# Substitutions in an antibody Fv against a bacterial DUF2171 protein

The target is a bacterial DUF2171 domain-containing protein, possibly just one domain of it: MHDHSNIKEHMTVIGADGVHVGTVDHVEGERIKLTKDDSPATEDGQGAKHHYLPAGLVAGIEGNTVRLSATAQNAVDMFEEA

Our starting Fv has heavy (H:) and light (L:) chains, each numbered sequentially, while target residues take no prefix: VH: QVQLVQSGAEVKKPGSSVKVSCKASGGFSKHDAISWVRQAPGQGLEWMGWIFPVLGRTNYAQKFQGRVIITADESSNTAYMELNSLKSEDTAVYYCAKNETYASLISGFIAIRYIVIWGQGTMVTVSS VL: DIVLTQTPLSLPVSLGDQASISCRSSQSFVSDNASKRLHWYLQKPGQSPKLLIYKLSKRASGVPDRFSGSGSGTDFTLKISRVEAEDLGVYFCSQTSSPSIITFGAGTKLELK

The predicted pose of the binder on its target:
């Protein structure tokens, strides 16, 4: 059911409602690491945080887009930080 | 690690305004959000609104819409809450607080989560 | 608007008692993911509130395992298995909801008999 092997770096991640929530960095076991691309770095050199989503949230892949089974709001409730 | 330090206590007359400051020791990142929450003496907590200081986005509780203005100065790492047309019922401790958040710059999506850090509070007394 | 109703408003206990605090939401959480918007804060006497339990059941850093959170639907519970003196204060449940509104319950004061 879950086609996690086809999830690749730079893929767009959207909620079930089509709202963009992040970009794939890479798959780590049963979690998908999202890039820091939209997250600011601090002036003192501390970087933005990576977020991780459970791979079980993936509903499918549509071209270069990973669609989640939950809306953007509900999906980010399950995101974890590094 | 991050601390929120608020301005000192204030005494105000009805009809006036108050502006409370909240300085974040570690500054603001793009995904940081600051909430303002008040607590009348012997009462519970009442959320007033939030700001994402870097993004400039705000949201206000309906009760305070039109009376509260929440701003931030990114260069001084300071958020502000201004409450206008003060009444005696506005006597309270006012807290700034940092939320955990998530935001996407591409879609403009934002999500506010739980509060992780609270300021020390600022007592505002409104009396004639 | 969502209303969070806490019961009891005052909970007198003896040290070592088990304590249970209820929080009821006026709107049902239709999924386990939505229940993760329910959080608990403790305000000890003379202090600012501090995060106690987040995402329904996760303990904040430094919070002992005698604290547990649970619930589903509209009904949520904070339990303390054995009350200690440092646990005294006011407990607030809180919900974050779309479009990113924050709601607090009225609080439950845990105090000695």
């Amino acid at each position: 059911m879950h086609d996690h092997s086809n999830i690749k770096e730079h893929m767009t991640v959207i909620g079930a409602d089509g709202v963009h929530v992040g970009t794939v960095d890479h798959v780590e076991g049963e979690r998908i690491k999202l890039t820091k691309d939209d997250s600011p770095a601090t002036e003192d050199g501390q970087g933005a945080k990576h977020h991780y989503l459970p791979a079980g949230l993936v509903a499918g892949i549509e071209g270069n887009t990973v669609r989640l089974s939950a809306t953007a709001q509900n999906a980010v409730d399950m995101f974890e930080e590094a | 690690q991050v601390q929120l330090v608020q301005s000192g206590a204030e005494v105000k007359k009805p009809g006036s305004s108050v502006k409370v400051s909240c300085k974040a020791s570690g500054g603001f990142s793009k995904h940081d959000a600051i909430s303002w929450v008040r607590q009348a003496p012997g009462q519970g907590l009442e959320w007033m609104g939030w700001i994402f200081p870097v993004l400039g986005r705000t949201n206000y509780a309906q009760k305070f819409q039109g009376r509260v203005i929440i701003t931030a100065d990114e260069s001084s790492n300071t958020a502000y809450m201004e409450l206008n047309s003060l009444k005696s019922e506005d006597t309270a401790v006012y807290y700034c607080a940092k939320n955990e958040t998530y935001a996407s710059l591409i879609s403009g999506f934002i999500a506010i989560r739980y509060i992780v850090i609270w300021g020390q509070g600022t007592m505002v007394t409104v009396s004639s | 608007d969502i209303v969070l109703t806490q019961t009891p408003l005052s909970l007198p206990v003896s040290l070592g008692d088990q304590a249970s605090i209820s929080c009821r939401s006026s709107q049902s959480f239709v999924s386990d993911n939505a229940s993760k918007r329910l959080h608990w804060y403790l305000q000890k006497p003379g202090q600012s509130p501090k995060l106690l339990i987040y995402k329904l059941s996760k303990r904040a850093s430094g919070v002992p395992d005698r604290f547990s959170g649970s619930g589903s639907g509209t009904d949520f519970t904070l339990k303390i298995s054995r009350v200690e003196a440092e646990d005294l204060g006011v407990y607030f449940c809180s919900q974050t909801s779309s479009p990113s509104i924050i709601t607090f319950g009225a609080g439950t004061k845990l105090e000695l008999k």

Every structure and binding outcome here comes from computation, and nothing has been measured.

## 1. H:Tyr102 and H:Leu105

We begin in CDR-H3, with H:Tyr102 to Phe and H:Leu105 to Ile. Our reference, the best design so far, is the starting Fv, which cannot be placed reliably on the target, so the old contacts are unknown. The predicted binding call is essentially no change, and the reference stays. The variant does find a pose, with H:Phe102 against Val21, Asp38, Val76 and Phe79, a mostly hydrophobic patch that plausibly suits a ring. H:Ile105 makes no lasting contact.

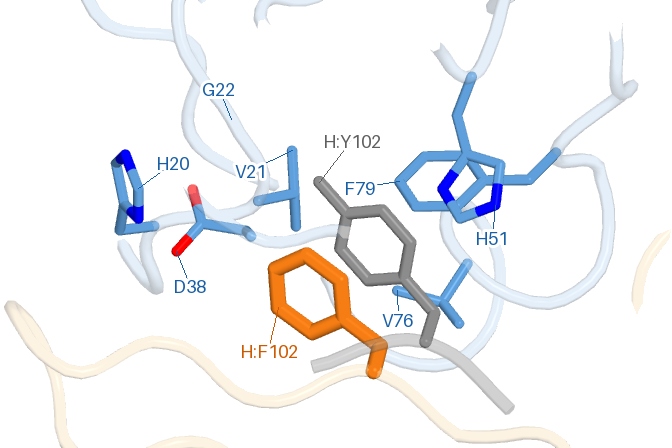
H:Tyr102 to Phe near Val21, Asp38, Val76 and Phe79, with the old side chain gray, the new one orange and target residues blue. Throughout, dashed lines are the polar contacts of just the one model drawn; a bond that most other predictions lack is treated as absent in the text.

## 2. H:Ala111 and H:Arg113

Along the same loop, take H:Ala111 to Leu and H:Arg113 to His, again with no known contacts. Carrying these, the binder is predicted to be impaired relative to the reference. We add bulk and give up a dependable positive charge, but without a credible pose we cannot say which matters.

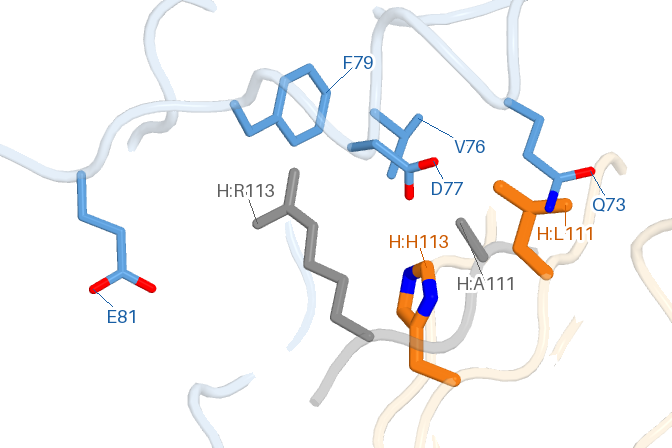
H:Ala111 to Leu and H:Arg113 to His, with Gln73, Val76 and Asp77.

## 3. H:Tyr102 and H:Ser104

Now H:Tyr102 to Leu and H:Ser104 to Tyr, whose original partners are equally unknown. If these are engineered in, the target is expected to find a looser partner. No reliable pose emerges. Perhaps H:102 needs its ring, or H:104 has no room for one.

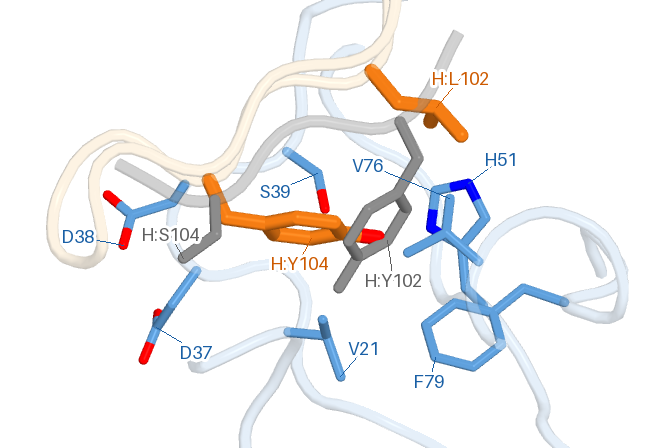
H:Tyr102 to Leu and H:Ser104 to Tyr, with Val21, Asp38 and Phe79.

## 4. H:Ser107 and H:Phe109

Next come H:Ser107 to Gln and H:Phe109 to Asn, still in the unplaced CDR-H3. This mutant is predicted to bind less avidly than the reference. Its position remains uncertain too, though trading a ring for a small amide may remove useful hydrophobic surface.

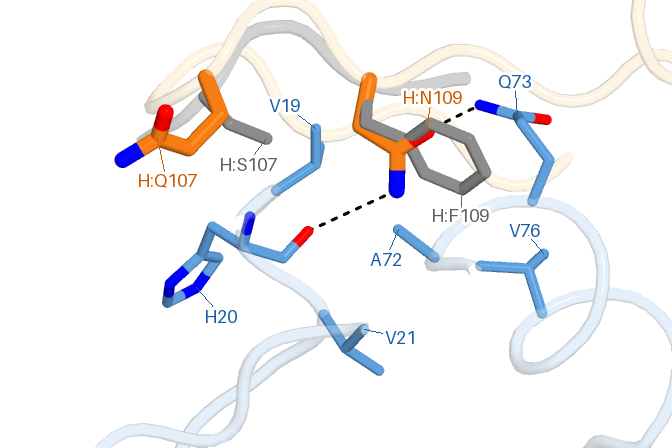
H:Ser107 to Gln and H:Phe109 to Asn, with Val19, His20 and Val76.

## 5. H:Glu100 and H:Val116

At the two ends of CDR-H3, also without known contacts, we have H:Glu100 to Tyr and H:Val116 to Thr. Think of these as a large predicted upgrade to binding, and our new reference. The Fv now docks, with H:Tyr100 against Thr42 and Glu43, and H:Thr116 against Asp44 and Gly45. That target loop is acidic, so removing a glutamate may relieve repulsion, although we cannot separate the two substitutions.

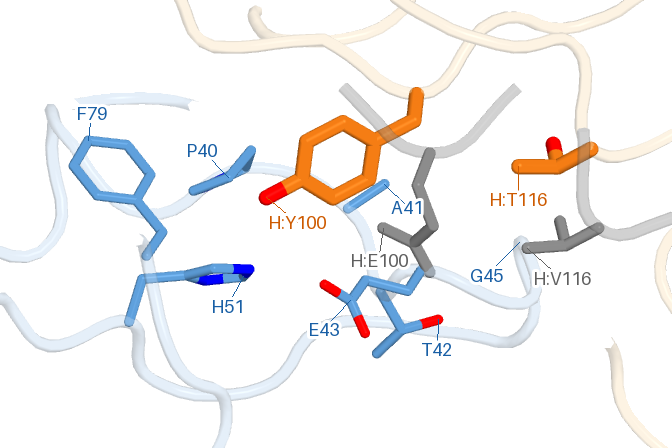
H:Glu100 to Tyr and H:Val116 to Thr, with Thr42, Glu43 and Gly45.

## 6. H:Phe109 and L:Tyr54

Consider H:Phe109 to Trp with L:Tyr54 to Phe. The phenylalanine rests on Val19, Ala72, Gln73 and Val76, while the framework tyrosine touches and hydrogen-bonds Glu43. The computed binding call is about even, so we keep the reference. Tryptophan covers the same patch and adds a hydrogen bond to the His20 backbone. L:Phe54 still touches Glu43 but loses the hydrogen bond, and L:Lys55 loses its salt bridge there. Gains and losses may cancel.

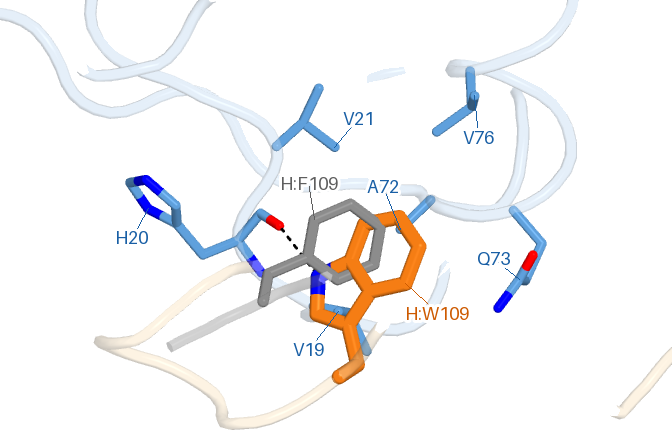
H:Phe109 to Trp, with Val19, His20, Ala72, Gln73 and Val76.

## 7. H:Leu105 and H:Ile110

Here we make H:Leu105 to Pro and H:Ile110 to Phe. The leucine has no consistent partner, and the isoleucine's backbone hydrogen-bonds Gln73. Carrying both, the binder is severely impaired in predicted binding. The pose becomes unreliable. Proline restricts the backbone and phenylalanine adds bulk, so either might distort CDR-H3.

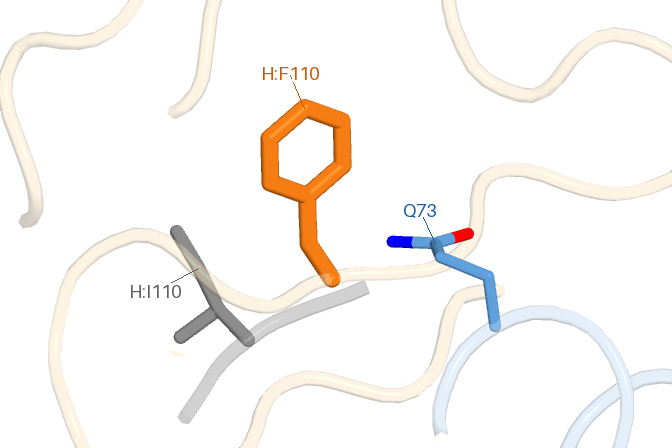
H:Ile110 to Phe beside Gln73.

## 8. H:His31 and L:Ser98

We turn to H:His31 to Arg in CDR-H1 and L:Ser98 to Asp in CDR-L3. The histidine hydrogen-bonds the backbone of Asp37 and Ser39 and lies along Asp38 through Pro40. The serine has no regular partner. With these engineered in, the target is predicted to find a tighter partner, which becomes the reference.

H:Arg31 lies along Pro40 through Thr42 and forms a salt bridge with Glu81, while L:Asp98 meets Gln73. The pose shifts, bringing H:Leu105 and H:Ile106 to Asp38 and taking H:Tyr100 off Thr42 and Glu43. A cation plausibly suits these acidic surroundings, but the pair shares the credit.

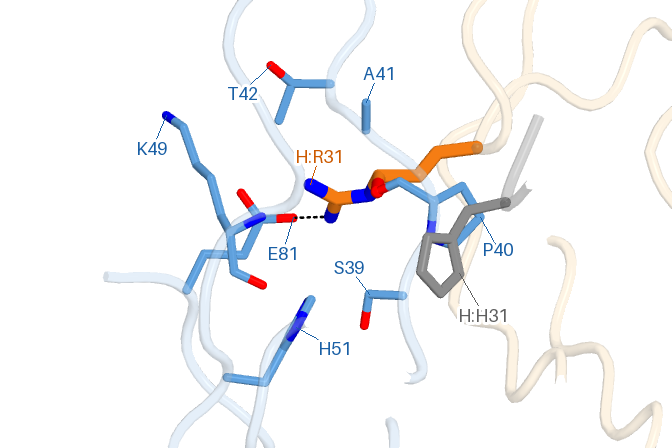
H:His31 to Arg, with Pro40, Ala41, Thr42 and Glu81.

## 9. H:Ser29 and H:Phe52

Now take H:Ser29 to Ile in CDR-H1 and H:Phe52 to Val in CDR-H2. The serine hydrogen-bonds the Ala41 backbone, and the phenylalanine just grazes Pro40. This mutant should, by prediction, bind far more avidly, and we carry it forward as the reference.

Notice that neither new residue holds a contact with the target. Instead, H:Tyr102 gains a hydrogen bond to Ser39 and the H:Ile106 backbone gains one to Asp38, while H:Ser104 loses one to His20. The effect looks indirect, perhaps a better seating of CDR-H3.

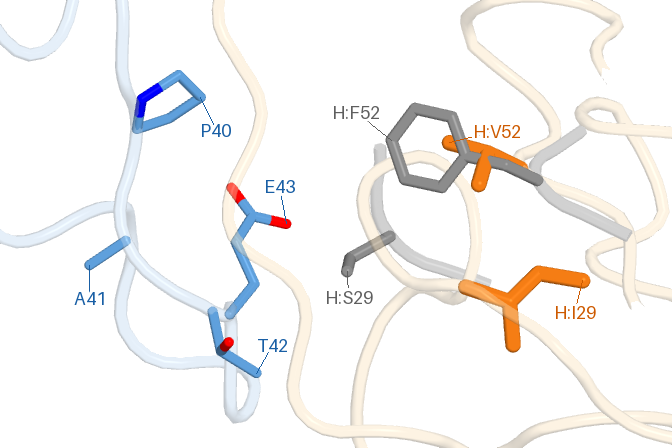
H:Ser29 to Ile and H:Phe52 to Val, with Pro40 and Ala41.

## 10. L:Arg37 and L:Lys55

On the light chain, we make L:Arg37 to Ile in CDR-L1 and L:Lys55 to Tyr in CDR-L2. The arginine forms a salt bridge with Asp77 and hydrogen-bonds Asn74 and the Gln73 backbone. The lysine only brushes Asp77 and Phe79. Think of this as a large predicted downgrade. L:Ile37 loses the whole network, though L:Tyr55 hydrogen-bonds Asp77. A neutral hydroxyl probably cannot make up for two positive charges removed near an aspartate.

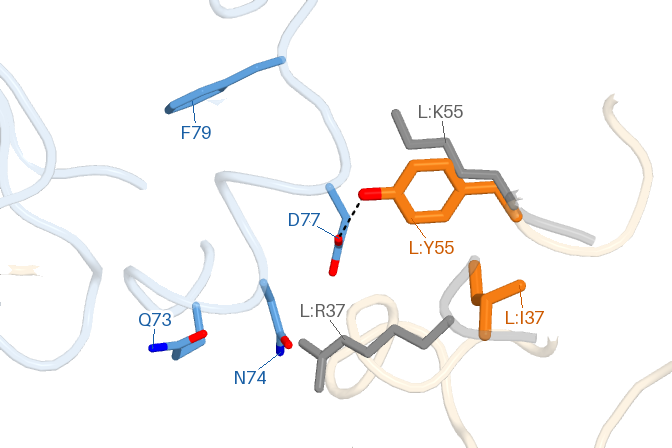
L:Arg37 to Ile and L:Lys55 to Tyr, with Gln73, Asn74 and Asp77.

## 11. H:Asp32 and H:Ile110

Next are H:Asp32 to Phe and H:Ile110 to Lys. The CDR-H1 aspartate hydrogen-bonds Thr42, and the isoleucine's backbone still holds Gln73. The predicted binding call is a heavy loss. No trustworthy pose remains. Both variants replacing H:Ile110 lose the pose, so it may support the loop, but each carries another substitution.

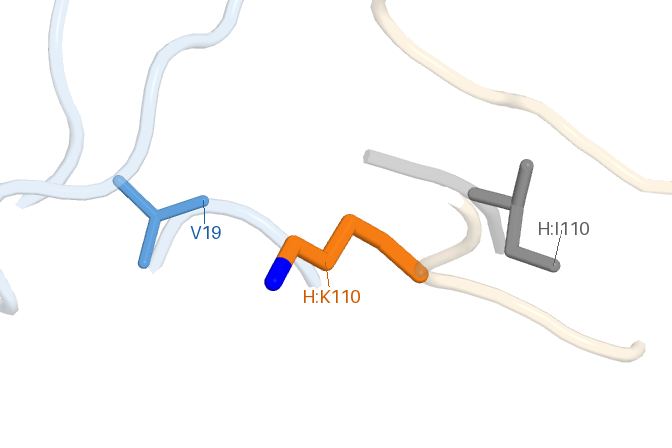
H:Ile110 to Lys near Val19.

## 12. L:Lys36 and L:Arg37

In CDR-L1, try L:Lys36 to Leu and L:Arg37 to Lys. The lysine leans on Asp77, beside the arginine's network with Gln73, Asn74 and Asp77. Carrying these, the binder is expected to be greatly impaired. L:Leu36 still touches Asp77, and L:Lys37 keeps the salt bridge and the Asn74 bond but misses the Gln73 backbone. Arginine's broader hydrogen bonding may matter, as may the charge lost at L:36.

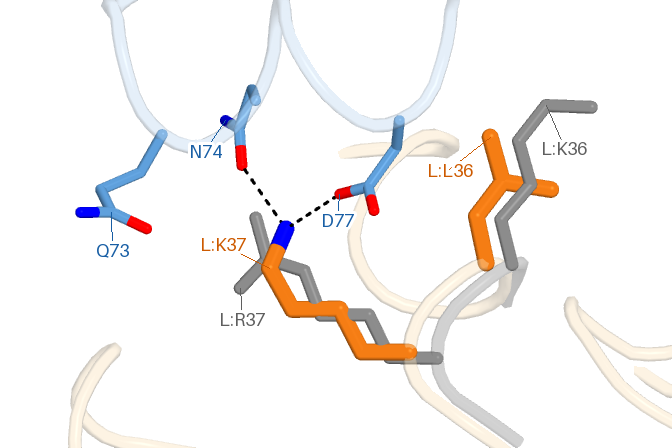
L:Lys36 to Leu and L:Arg37 to Lys, with Gln73, Asn74 and Asp77.

## 13. H:Arg57 and L:Ser35

Now H:Arg57 to Lys in CDR-H2 and L:Ser35 to Ala in CDR-L1, where neither old residue engages the target consistently. If these go in, the target is predicted to find a roughly unchanged partner, and the reference stands. Both new residues also stay clear, which probably explains the tolerance. L:Asn33 loses its hydrogen bond to the Asn74 backbone at little apparent cost.

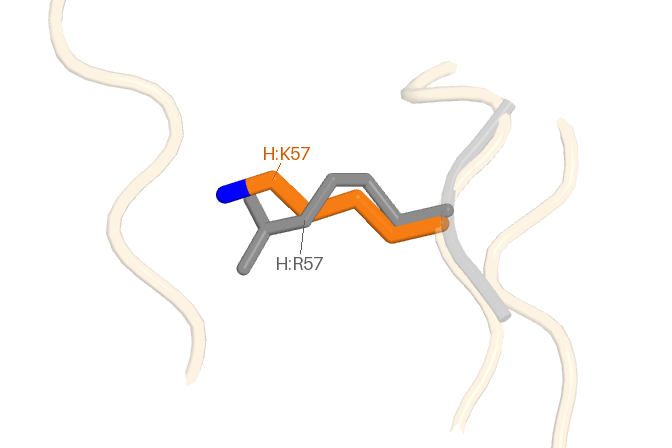
H:Arg57 to Lys, with no target residue close enough to draw.

## 14. H:Phe28 and L:Asn33

Take H:Phe28 to Ile in CDR-H1 and L:Asn33 to Thr in CDR-L1. The phenylalanine skims Glu43. The asparagine sits against Asn74 and Met78, with that backbone hydrogen bond. The mutant is predicted to bind far less avidly than the reference.

H:Ile28 makes no stable contact, and L:Thr33 keeps the packing without the bond. Step 13 suggests that this bond alone is dispensable. The likelier cost lies in CDR-H3, where H:Tyr100 and H:Tyr102 lose hydrogen bonds to Glu81 and Ser39, respectively.

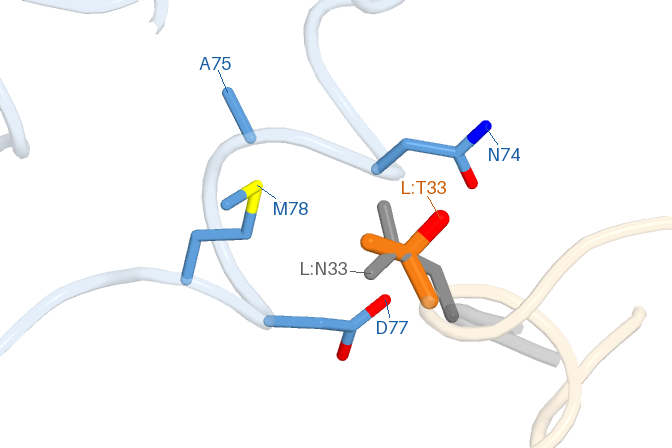
L:Asn33 to Thr, with Asn74 and Met78.

## 15. H:Arg31 and H:Phe109

We pair H:Arg31 to Val with H:Phe109 to Trp. In the current reference, the arginine touches Pro40 and forms its salt bridge with Glu43, while the phenylalanine covers Val19, Val21, Ala72, Gln73 and Val76. Think of this as a steep downgrade in modelled binding.

The pose shifts. H:Val31 touches Asp38 and Pro40 but cannot form a salt bridge, and both H:Trp109 and H:Tyr102 lose Val21. Tryptophan was tolerated in step 6, so we suspect the lost charge, though that was a different background.

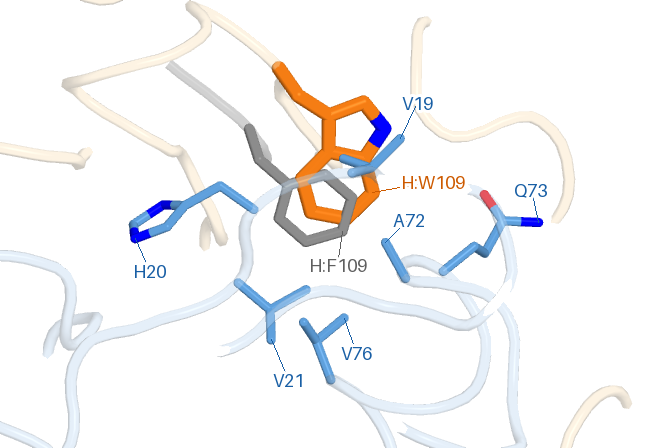
H:Phe109 to Trp, with Val19, Val21, Ala72, Gln73 and Val76.

## 16. H:Asp32 and H:Leu105

Consider H:Asp32 to Thr and H:Leu105 to Glu. The aspartate bonds to Thr42. The leucine now lies against Asp38 and Pro40, its backbone hydrogen-bonding Asp38. The computed binding call is a large loss. The pose moves, H:Thr32 scarcely reaches Ala41, and H:Glu105 disengages. Repulsion between the new glutamate and Asp38 is plausible, alongside the missing Thr42 bond.

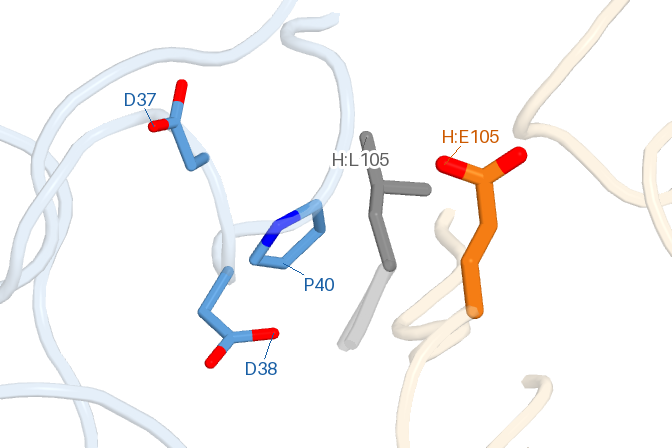
H:Leu105 to Glu, with Asp37, Asp38 and Pro40.

## 17. H:Tyr102 and H:Phe109

Here are H:Tyr102 to Ser and H:Phe109 to Tyr. The tyrosine contacts Val21, Ser39, His51, Val76 and Phe79, hydrogen-bonding Ser39 and the Val21 backbone. The phenylalanine covers the neighboring patch around Val19 and Ala72. Carrying both, the binder is predicted to be severely impaired. It no longer docks convincingly. Serine probably leaves too much space unfilled, and the added hydroxyl at H:109 may suit its hydrophobic surroundings poorly.

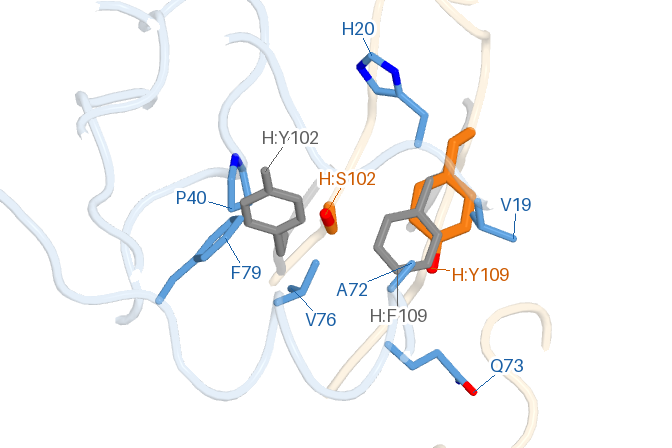
H:Tyr102 to Ser and H:Phe109 to Tyr, with Val19, Val76 and Phe79.

## 18. H:Asp32 and L:Asn33

Now combine H:Asp32 to Thr with L:Asn33 to Tyr. The aspartate holds Thr42, and the asparagine meets Asn74 and Met78. If these are engineered in, the target is expected to find a much looser partner.

H:Thr32 loses contact, while L:Tyr33 extends its packing to Ala70 but gives up the Asn74 backbone bond. The Glu81 and Ser39 hydrogen bonds from CDR-H3 disappear too. All three variants replacing H:Asp32 fare badly, which suggests an anchoring role, though none isolates it.

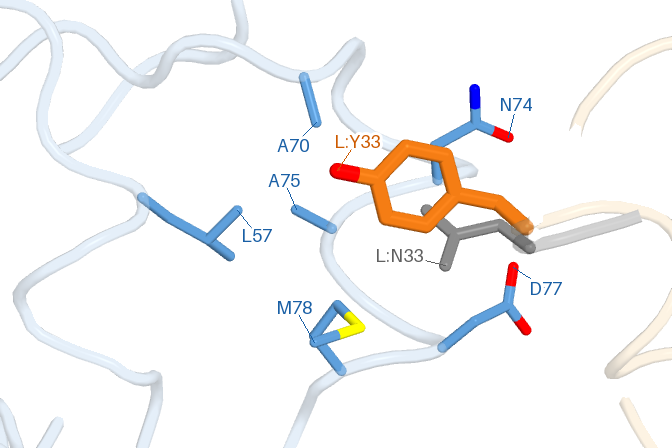
L:Asn33 to Tyr, with Ala70, Asn74 and Met78.

## What this target wants

The overall best is the reference from step 9, with a confidently modelled interface and far better predicted binding than the start. It carries H:Ser29 to Ile, H:His31 to Arg, H:Phe52 to Val, H:Glu100 to Tyr, H:Val116 to Thr and L:Ser98 to Asp.

Its sequence is: VH: QVQLVQSGAEVKKPGSSVKVSCKASGGFIKRDAISWVRQAPGQGLEWMGWIVPVLGRTNYAQKFQGRVIITADESSNTAYMELNSLKSEDTAVYYCAKNYTYASLISGFIAIRYITIWGQGTMVTVSS VL: DIVLTQTPLSLPVSLGDQASISCRSSQSFVSDNASKRLHWYLQKPGQSPKLLIYKLSKRASGVPDRFSGSGSGTDFTLKISRVEAEDLGVYFCSQTSDPSIITFGAGTKLELK

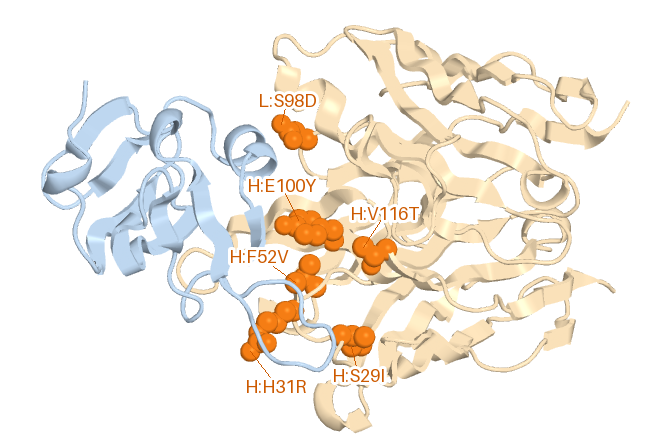
The whole final complex, with the target pale blue, the binder pale orange and side chains that differ from the start as orange spheres.

The predictions favor an aromatic center in CDR-H3, with H:Tyr102 and H:Phe109 covering the patch around Val21 and Val76, and H:Tyr100 bonding to Glu81. Between the central rings, H:Ser104, H:Leu105 and H:Ile106 grip Asp38, partly through their backbone, and small, polar H:Ser107 meets His20.

Around that center, they favor positive charges facing acids: H:Arg31 at Glu43, and H:Arg113, L:Lys36 and L:Arg37 at Asp77 on the target's helix. They also favor keeping H:Asp32 at Thr42, H:Ile110 at Gln73 and L:Asn33 at Asn74.

With the caution that every substitution came paired, the predictions argue against removing those charges, replacing the central rings with nonaromatic residues, or putting proline or an acid at H:105.